# Side-chain changes in a minibinder against colicin

The starting design is a 73-residue helical minibinder that rests its first and third helices against the target, a bacterial colicin. All structures and binding effects described here are computed, and none comes from a bench measurement.

Target sequence: MKSIPHWLRIWIQSALIGEIYPSIRAIAVKFTDSKEFTLRYYLEKEPTDFDRESCSMVMTEILANTSSKEEIKKVKEECFFSDKLLRDIDVLDGLVFARREYEIEK

Starting binder: MSPRGWWARKRANARVLYIFARIVAAKLSAGDFDIDVDDLLREVMRRQGVPESDFGELLKKAKNVDRLLREEQ

Computed backbone of the complex, before any changes:
Amino acid sequence: MKSIPHWLRIWIQSALIGEIYPSIRAIAVKFTDSKEFTLRYYLEKEPTDFDRESCSMVMTEILANTSSKEEIKKVKEECFFSDKLLRDIDVLDGLVFARREYEIEK
Amino acid sequence: MSPRGWWARKRANARVLYIFARIVAAKLSAGDFDIDVDDLLREVMRRQGVPESDFGELLKKAKNVDRLLREEQ
Repeated sequence: MKSIPHWLRIWIQSALIGEIYPSIRAIAVKFTDSKEFTLRYYLEKEPTDFDRESCSMVMTEILANTSSKEEIKKVKEECFFSDKLLRDIDVLDGLVFARREYEIEK
Repeated sequence: MSPRGWWARKRANARVLYIFARIVAAKLSAGDFDIDVDDLLREVMRRQGVPESDFGELLKKAKNVDRLLREEQ
């Protein structure tokens, strides 16, 4: 999480309370020096409109909580299906959620 | 406020802001920039059953969302 400012970490965690559902495998974030914020869902199945709306709802809550000193200039919302092991996904600047996976049970 | 009341309120307010944001984005895409944020927010709150006592907090947040949506277009 080294590039995610503390104020943004707070708003991400606050927005996610009550918004995690079973098909979300992981949520990754990125925040660039140009103030572009990316919210990425890794889902266990092909994304539906429900998944995209859920991602957008979380993004909206994050943006709504910012102050004038907490600048975000551009947002990206990404919803991807992934069947990779969680250790192999692109975590961007870090994960804010990771579902417990059962891949170690063989 | 109780933890359960806090949770229900958080989710209801988040849904109000999301619906508000979708309506604003749709209006901006259609070239309608003359949006009364106060009236729109109150209408969304009423339809979602969110009490008027939340208006001040939600208006601050809705104005943030409106500003950011306009800046991104």

On binder helix 1, Trp6, Trp7 and Lys10 meet the loop around target Ile17, while Ala14 and Tyr18 lie along the target helix carrying Glu53, Met57 and Glu61. On binder helix 3, Lys61, Asn64, Val65 and Leu68 gather around target Leu63 and Ala64. Each step makes one change to the parent sequence, meaning the best design so far, and is judged against it.

## Helix 1 and the target surface beneath it

The first step is L17A, which shortens a binder leucine that only grazes target Thr60 and Ala64. Applied to this design, it yields a far looser predicted binder. The variant has no reliable docked position. Such light contacts hardly explain the loss, so the leucine may also support the binder's own fold.

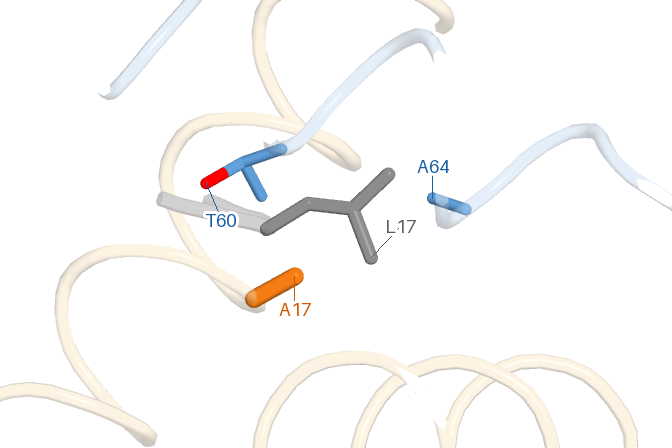
L17A beside target Thr60 and Ala64, with the old side chain in gray, the new one in orange and target residues in blue. In every panel, a dashed line is a polar contact in that particular model; the text follows the consensus of the predictions, so the two can differ.

Y18A removes a binder ring that lies against target Glu53, Ser56 and Met57. Taken on its own, it appears to disfavor binding in the prediction. The placement of the binder becomes uncertain, plausibly because a methyl group cannot cover the helical surface that tyrosine spans.

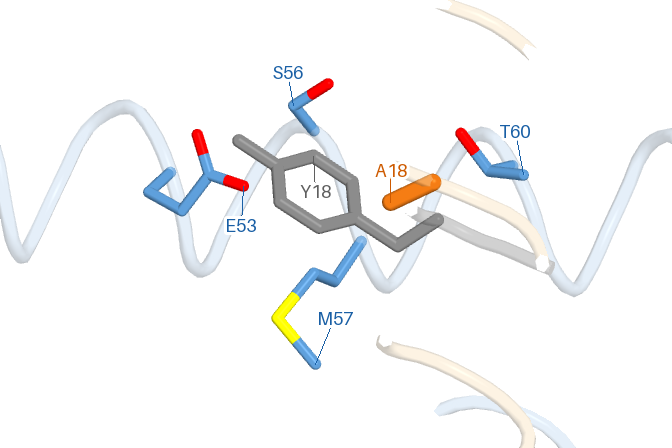
Y18A with target Glu53, Ser56, Met57 and Thr60.

A14F puts a ring where the binder's alanine sits against target Glu61. The binder bearing it is predicted to engage the target much less tightly than the parent sequence does. No well-defined complex emerges, which suggests that a rigid phenyl group is more than the gap between the helices can accept.

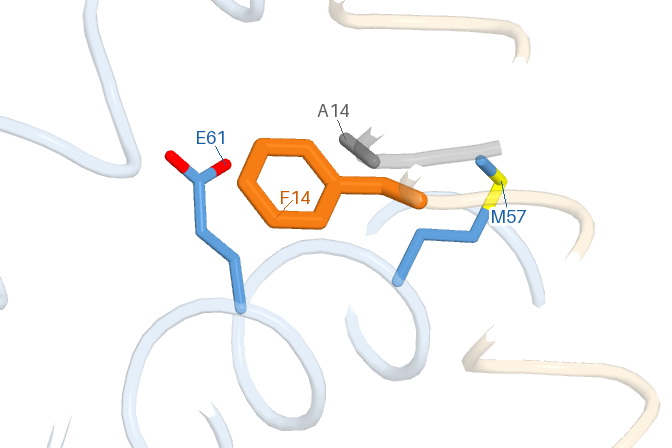
A14F with target Met57 and Glu61.

Binder Arg11 brushes target Gly18, Glu19 and Met57. If R11S is made, binding is expected to be comparable. Serine still skims Glu19 and Met57, binder Arg15 settles against Met57, and binder Asn64 adds a hydrogen bond to target Thr66. The arginine seems dispensable, but ties leave the parent sequence unchanged.

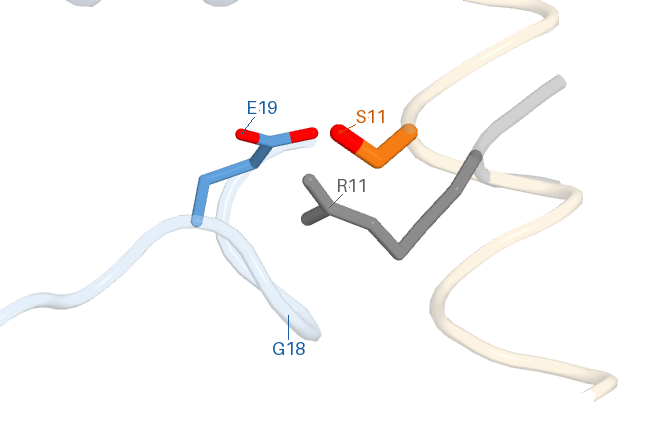
R11S with target Gly18 and Glu19.

K10A truncates a binder lysine that hydrogen-bonds to the backbone of target Ser14, Ala15 and Ile17, leans on the latter two, and forms a salt bridge with target Glu61. With this change, predicted binding weakens sharply. The binder can no longer be placed with confidence. Backbone carbonyls at the end of a helix welcome a positive group, so the lysine probably serves as an anchor.

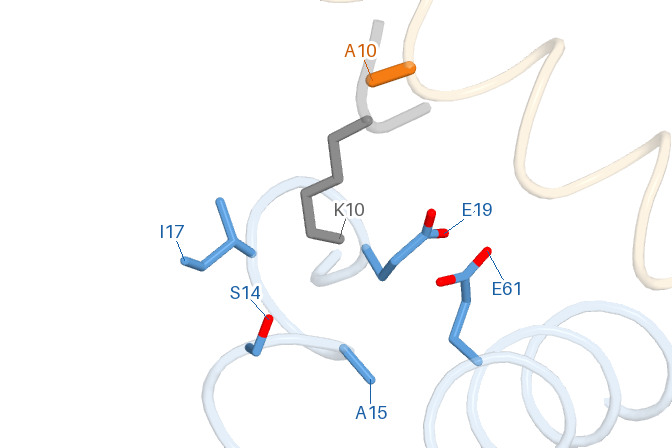
K10A with target Ser14, Ala15, Ile17, Glu19 and Glu61.

R22K swaps positive side chains at a binder position with no persistent target contact. Once it is introduced, the modelled binder is neither tighter nor weaker. Lysine finds no lasting partner either, which fits a conservative change at the rim.

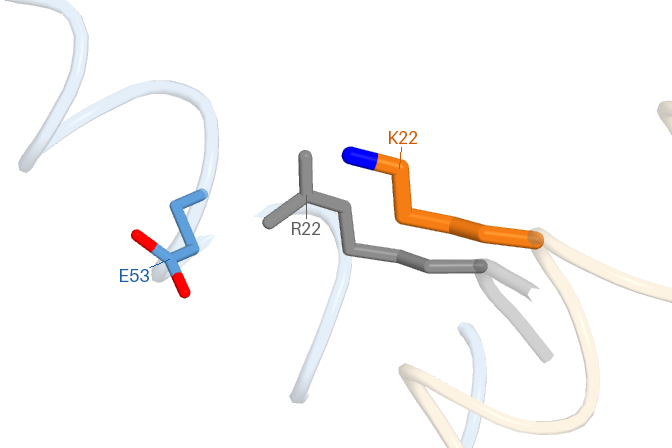
R22K with target Glu53.

L17G removes the whole side chain from the binder leucine near target Thr60 and Ala64. This yields a much looser binder in the calculation. There is again no dependable bound arrangement. Glycine likely leaves a packing void, as alanine would, and also makes a helix more flexible.

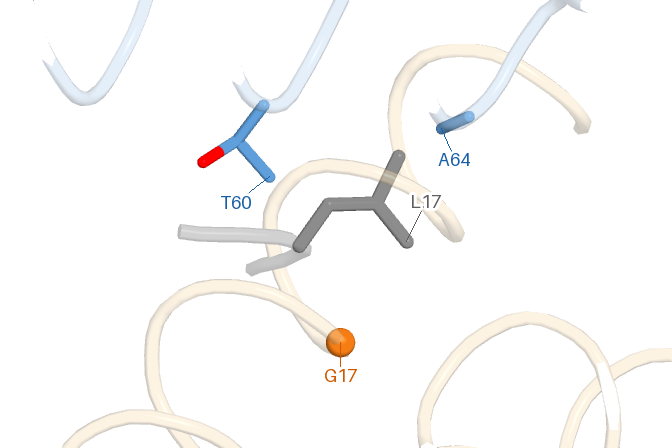
L17G with target Thr60 and Ala64.

K10E reverses the charge that the binder presents to target Glu61 and the backbone around target Ala15. By itself, it is predicted to disfavor binding. Glutamate holds no stable contact, and binder Trp6 comes away from target Ile17. A carboxylate cannot donate the lysine's hydrogen bonds and probably repels Glu61, though the contacts do not explain why it costs less than alanine.

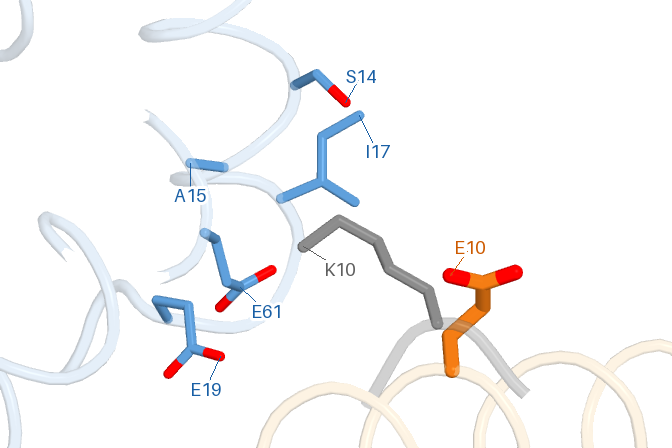
K10E with target Ser14, Ala15, Ile17, Glu19 and Glu61.

R15K replaces a binder arginine that just reaches target Met57. The resulting binder is predicted to engage the target about as tightly as the parent sequence does. Lysine lies against Met57 and forms a salt bridge with target Glu53. An exposed ion pair often barely repays the cost of shedding water, which may be the case here.

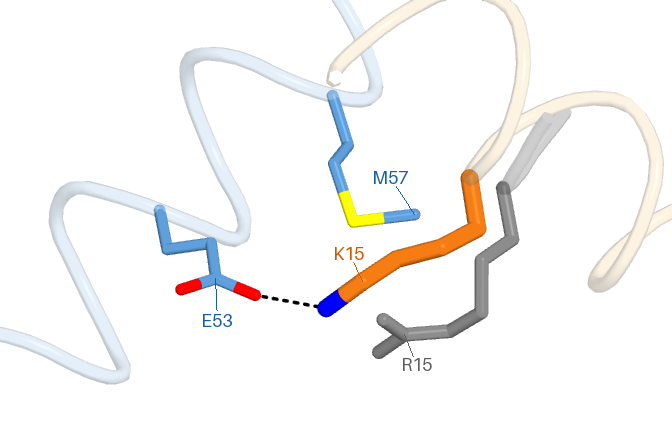
R15K with target Glu53 and Met57.

A14I places a branched side chain at the binder alanine facing target Glu61. If it is made, binding is expected to be similar. Isoleucine contacts both Met57 and Glu61 on the target, but binder Trp6 and Lys10 stop packing against target Ile17, and Lys10 loses its hydrogen bond to target Ala15. The added bulk seems to trade one set of contacts for another.

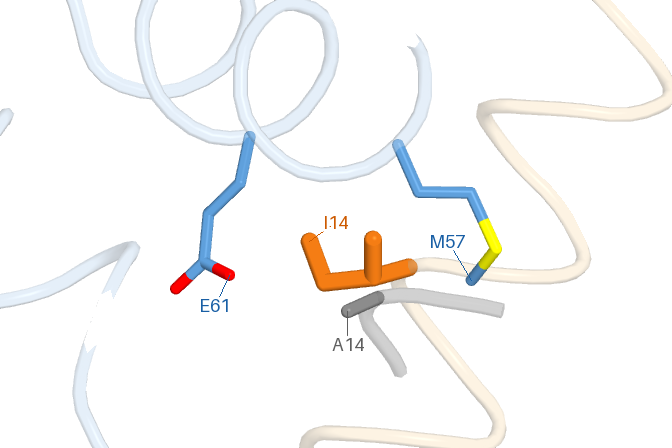
A14I with target Met57 and Glu61.

## Helix 3 near target Leu63

L68F exchanges the binder leucine resting on target Leu63 for an aromatic residue. With L68F, predicted binding improves greatly. The ring keeps Leu63 and extends to target Ile72, Lys73, Lys74 and Val75. Nearby, binder Asn64 packs against target Thr66, and binder Arg67 hydrogen-bonds to the backbone of target Thr66 and Ser67. Phenylalanine probably fills a largely nonpolar hollow between the target's helix and strand, seating helix 3 more closely. L68F joins the parent sequence.

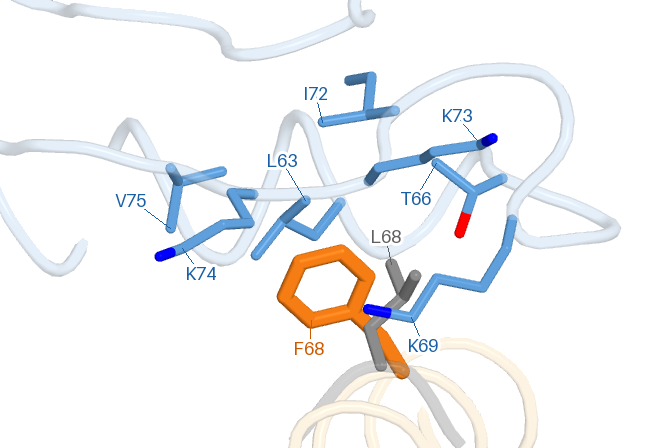
L68F with target Leu63, Thr66, Lys69, Ile72, Lys73, Lys74 and Val75.

## The N-terminal half of helix 1

R15P puts proline in place of the binder arginine that skims target Met57. Once it is introduced, the binder is computed to be neither tighter nor weaker. Proline sits against Met57, while binder Lys10 gains packing with target Ala15 and a salt bridge to target Glu19. Proline usually strains a helix, and these contacts may offset that cost.

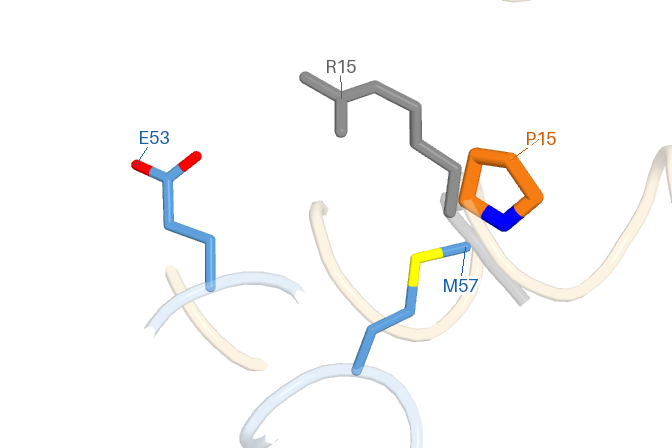
R15P with target Glu53 and Met57.

W6L shrinks the binder tryptophan lying on target Ile17. It yields a predicted binder equivalent to the parent sequence. Leucine makes no lasting contact, and binder Lys10 picks up a salt bridge with target Glu19. Either the ring contributes little or the new pairing compensates.

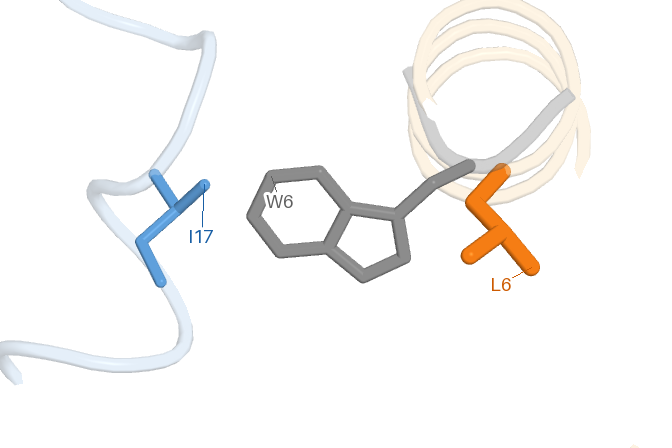
W6L with target Ile17.

R11S is now tried alongside Phe68, with the binder arginine lightly touching target Gly18 and Glu19. The change appears binding-neutral in the model. Serine has no regular partner, and binder Trp7 loses its packing against target Ile17, suggesting that neither contact carries much weight.

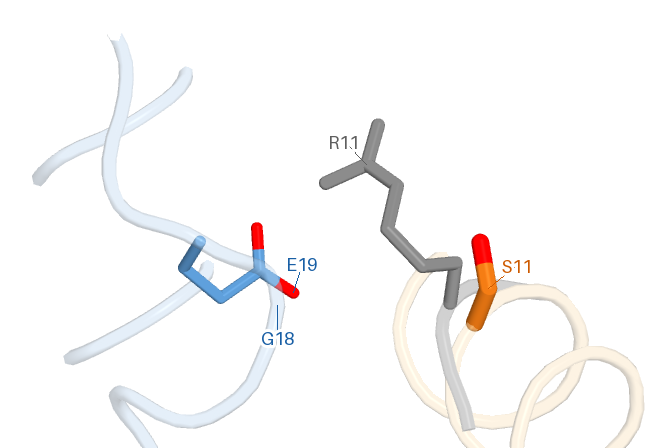
R11S with target Gly18 and Glu19.

## The end of helix 3

E72Q removes the charge from a binder glutamate in marginal contact with target Lys69, Lys73, Lys74 and Val75. The binder bearing it is predicted to engage the target more tightly than the parent sequence does. Glutamine hydrogen-bonds to the backbone of Lys73. An acid might seem the natural partner for these lysines, but an amide can donate a hydrogen bond to a carbonyl, and that specific contact probably outweighs a loose charge attraction. E72Q is carried forward with L68F.

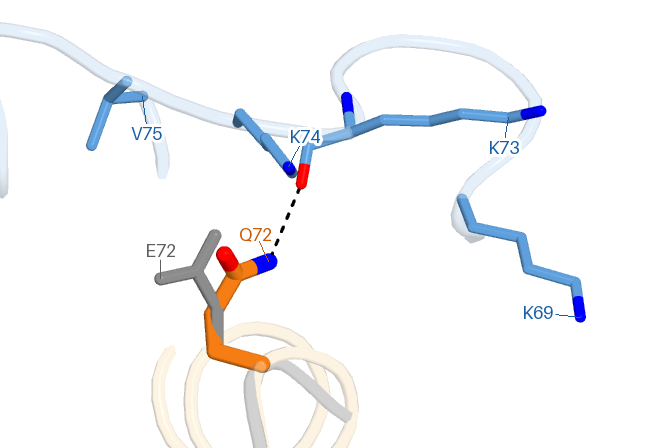
E72Q with target Lys69, Lys73, Lys74 and Val75.

## Helix 2 and the C-terminal half of helix 1

Binder Asp39, on helix 2, has no consistent contact with the target. If D39A is made, predicted binding is comparable. Alanine makes no contact either, as suits a position away from the interface.

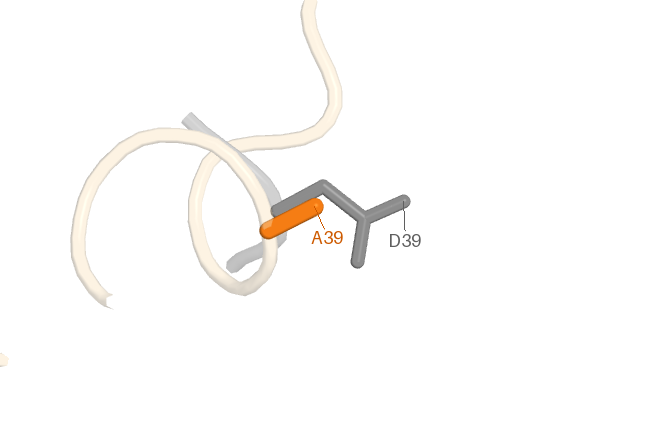
D39A, with no target residue close enough to be drawn.

A21G deletes a binder methyl group that grazes target Thr60. With this change, modelled binding holds steady. Glycine gives up that faint contact, which was presumably worth little.

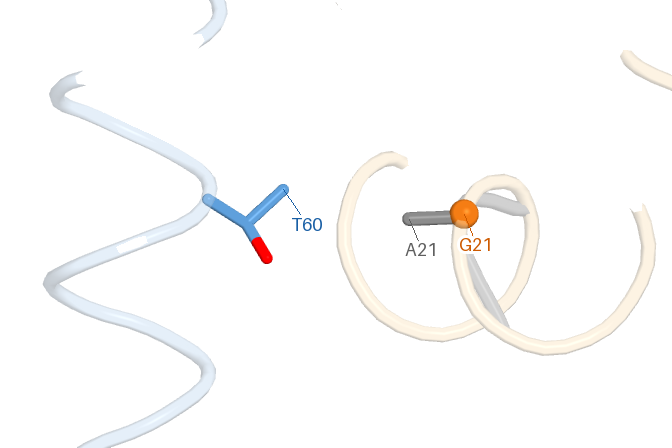
A21G with target Thr60.

R22I replaces a binder arginine that, in the current parent sequence, forms a salt bridge with target Glu53. Once it is introduced, the binder is expected to be no tighter and no weaker. Isoleucine finds no stable partner, and packing is lost between binder Arg67 and target Ser67, and between binder Phe68 and target Lys73. As with R15K, pairing with Glu53 seems to count for little.

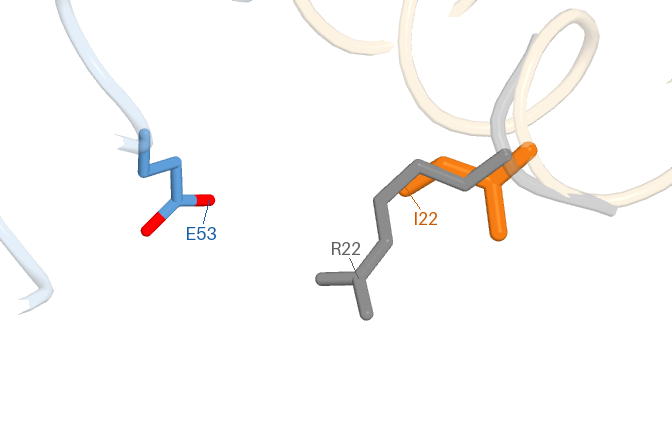
R22I with target Glu53.

L17I moves the branch point of the binder leucine beside target Thr60 and Ala64. It yields a binder predicted to match the parent sequence. Isoleucine makes the same light contacts. Set against alanine and glycine, this suggests that hydrophobic volume matters here more than exact shape.

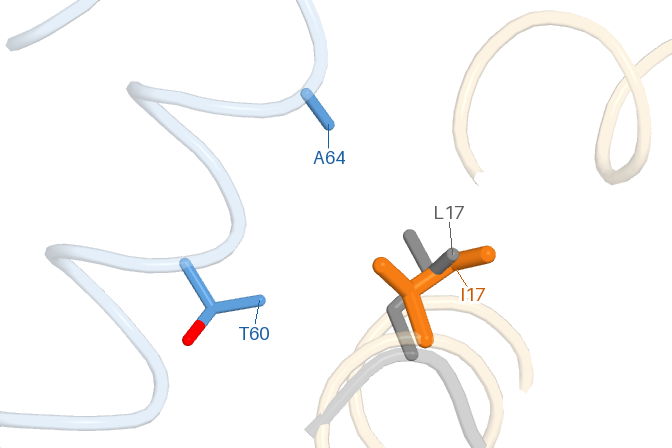
L17I with target Thr60 and Ala64.

## The interface as a whole

The best-ranked design is L68F/E72Q, which is predicted to bind far better than the start.

Final sequence: MSPRGWWARKRANARVLYIFARIVAAKLSAGDFDIDVDDLLREVMRRQGVPESDFGELLKKAKNVDRFLREQQ

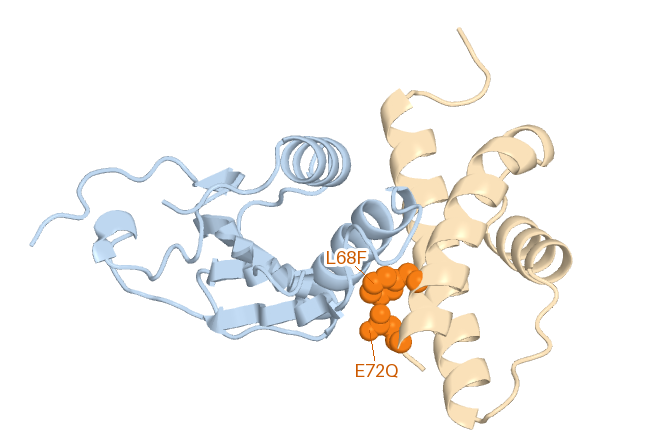
The final complex, with the target in pale blue, the binder in pale orange and the L68F/E72Q side chains as orange spheres.

On binder helix 1, the predictions favor lysine at position 10, where it meets target Glu61 and the backbone around target Ala15. They also favor leucine or isoleucine at 17 and tyrosine over alanine at 18. Position 14 accepts alanine or isoleucine. On helix 3, they favor phenylalanine at 68, reaching from target Leu63 to Val75, and glutamine at 72 to bond with the backbone of target Lys73.

Binder positions 6, 11, 15, 21, 22 and 39 tolerate the changes tried, and salt bridges to target Glu53 bring no clear predicted benefit. The changes to avoid are removing or reversing the charge at 10, cutting 17 or 18 down to a tiny residue, and placing a phenyl ring at 14.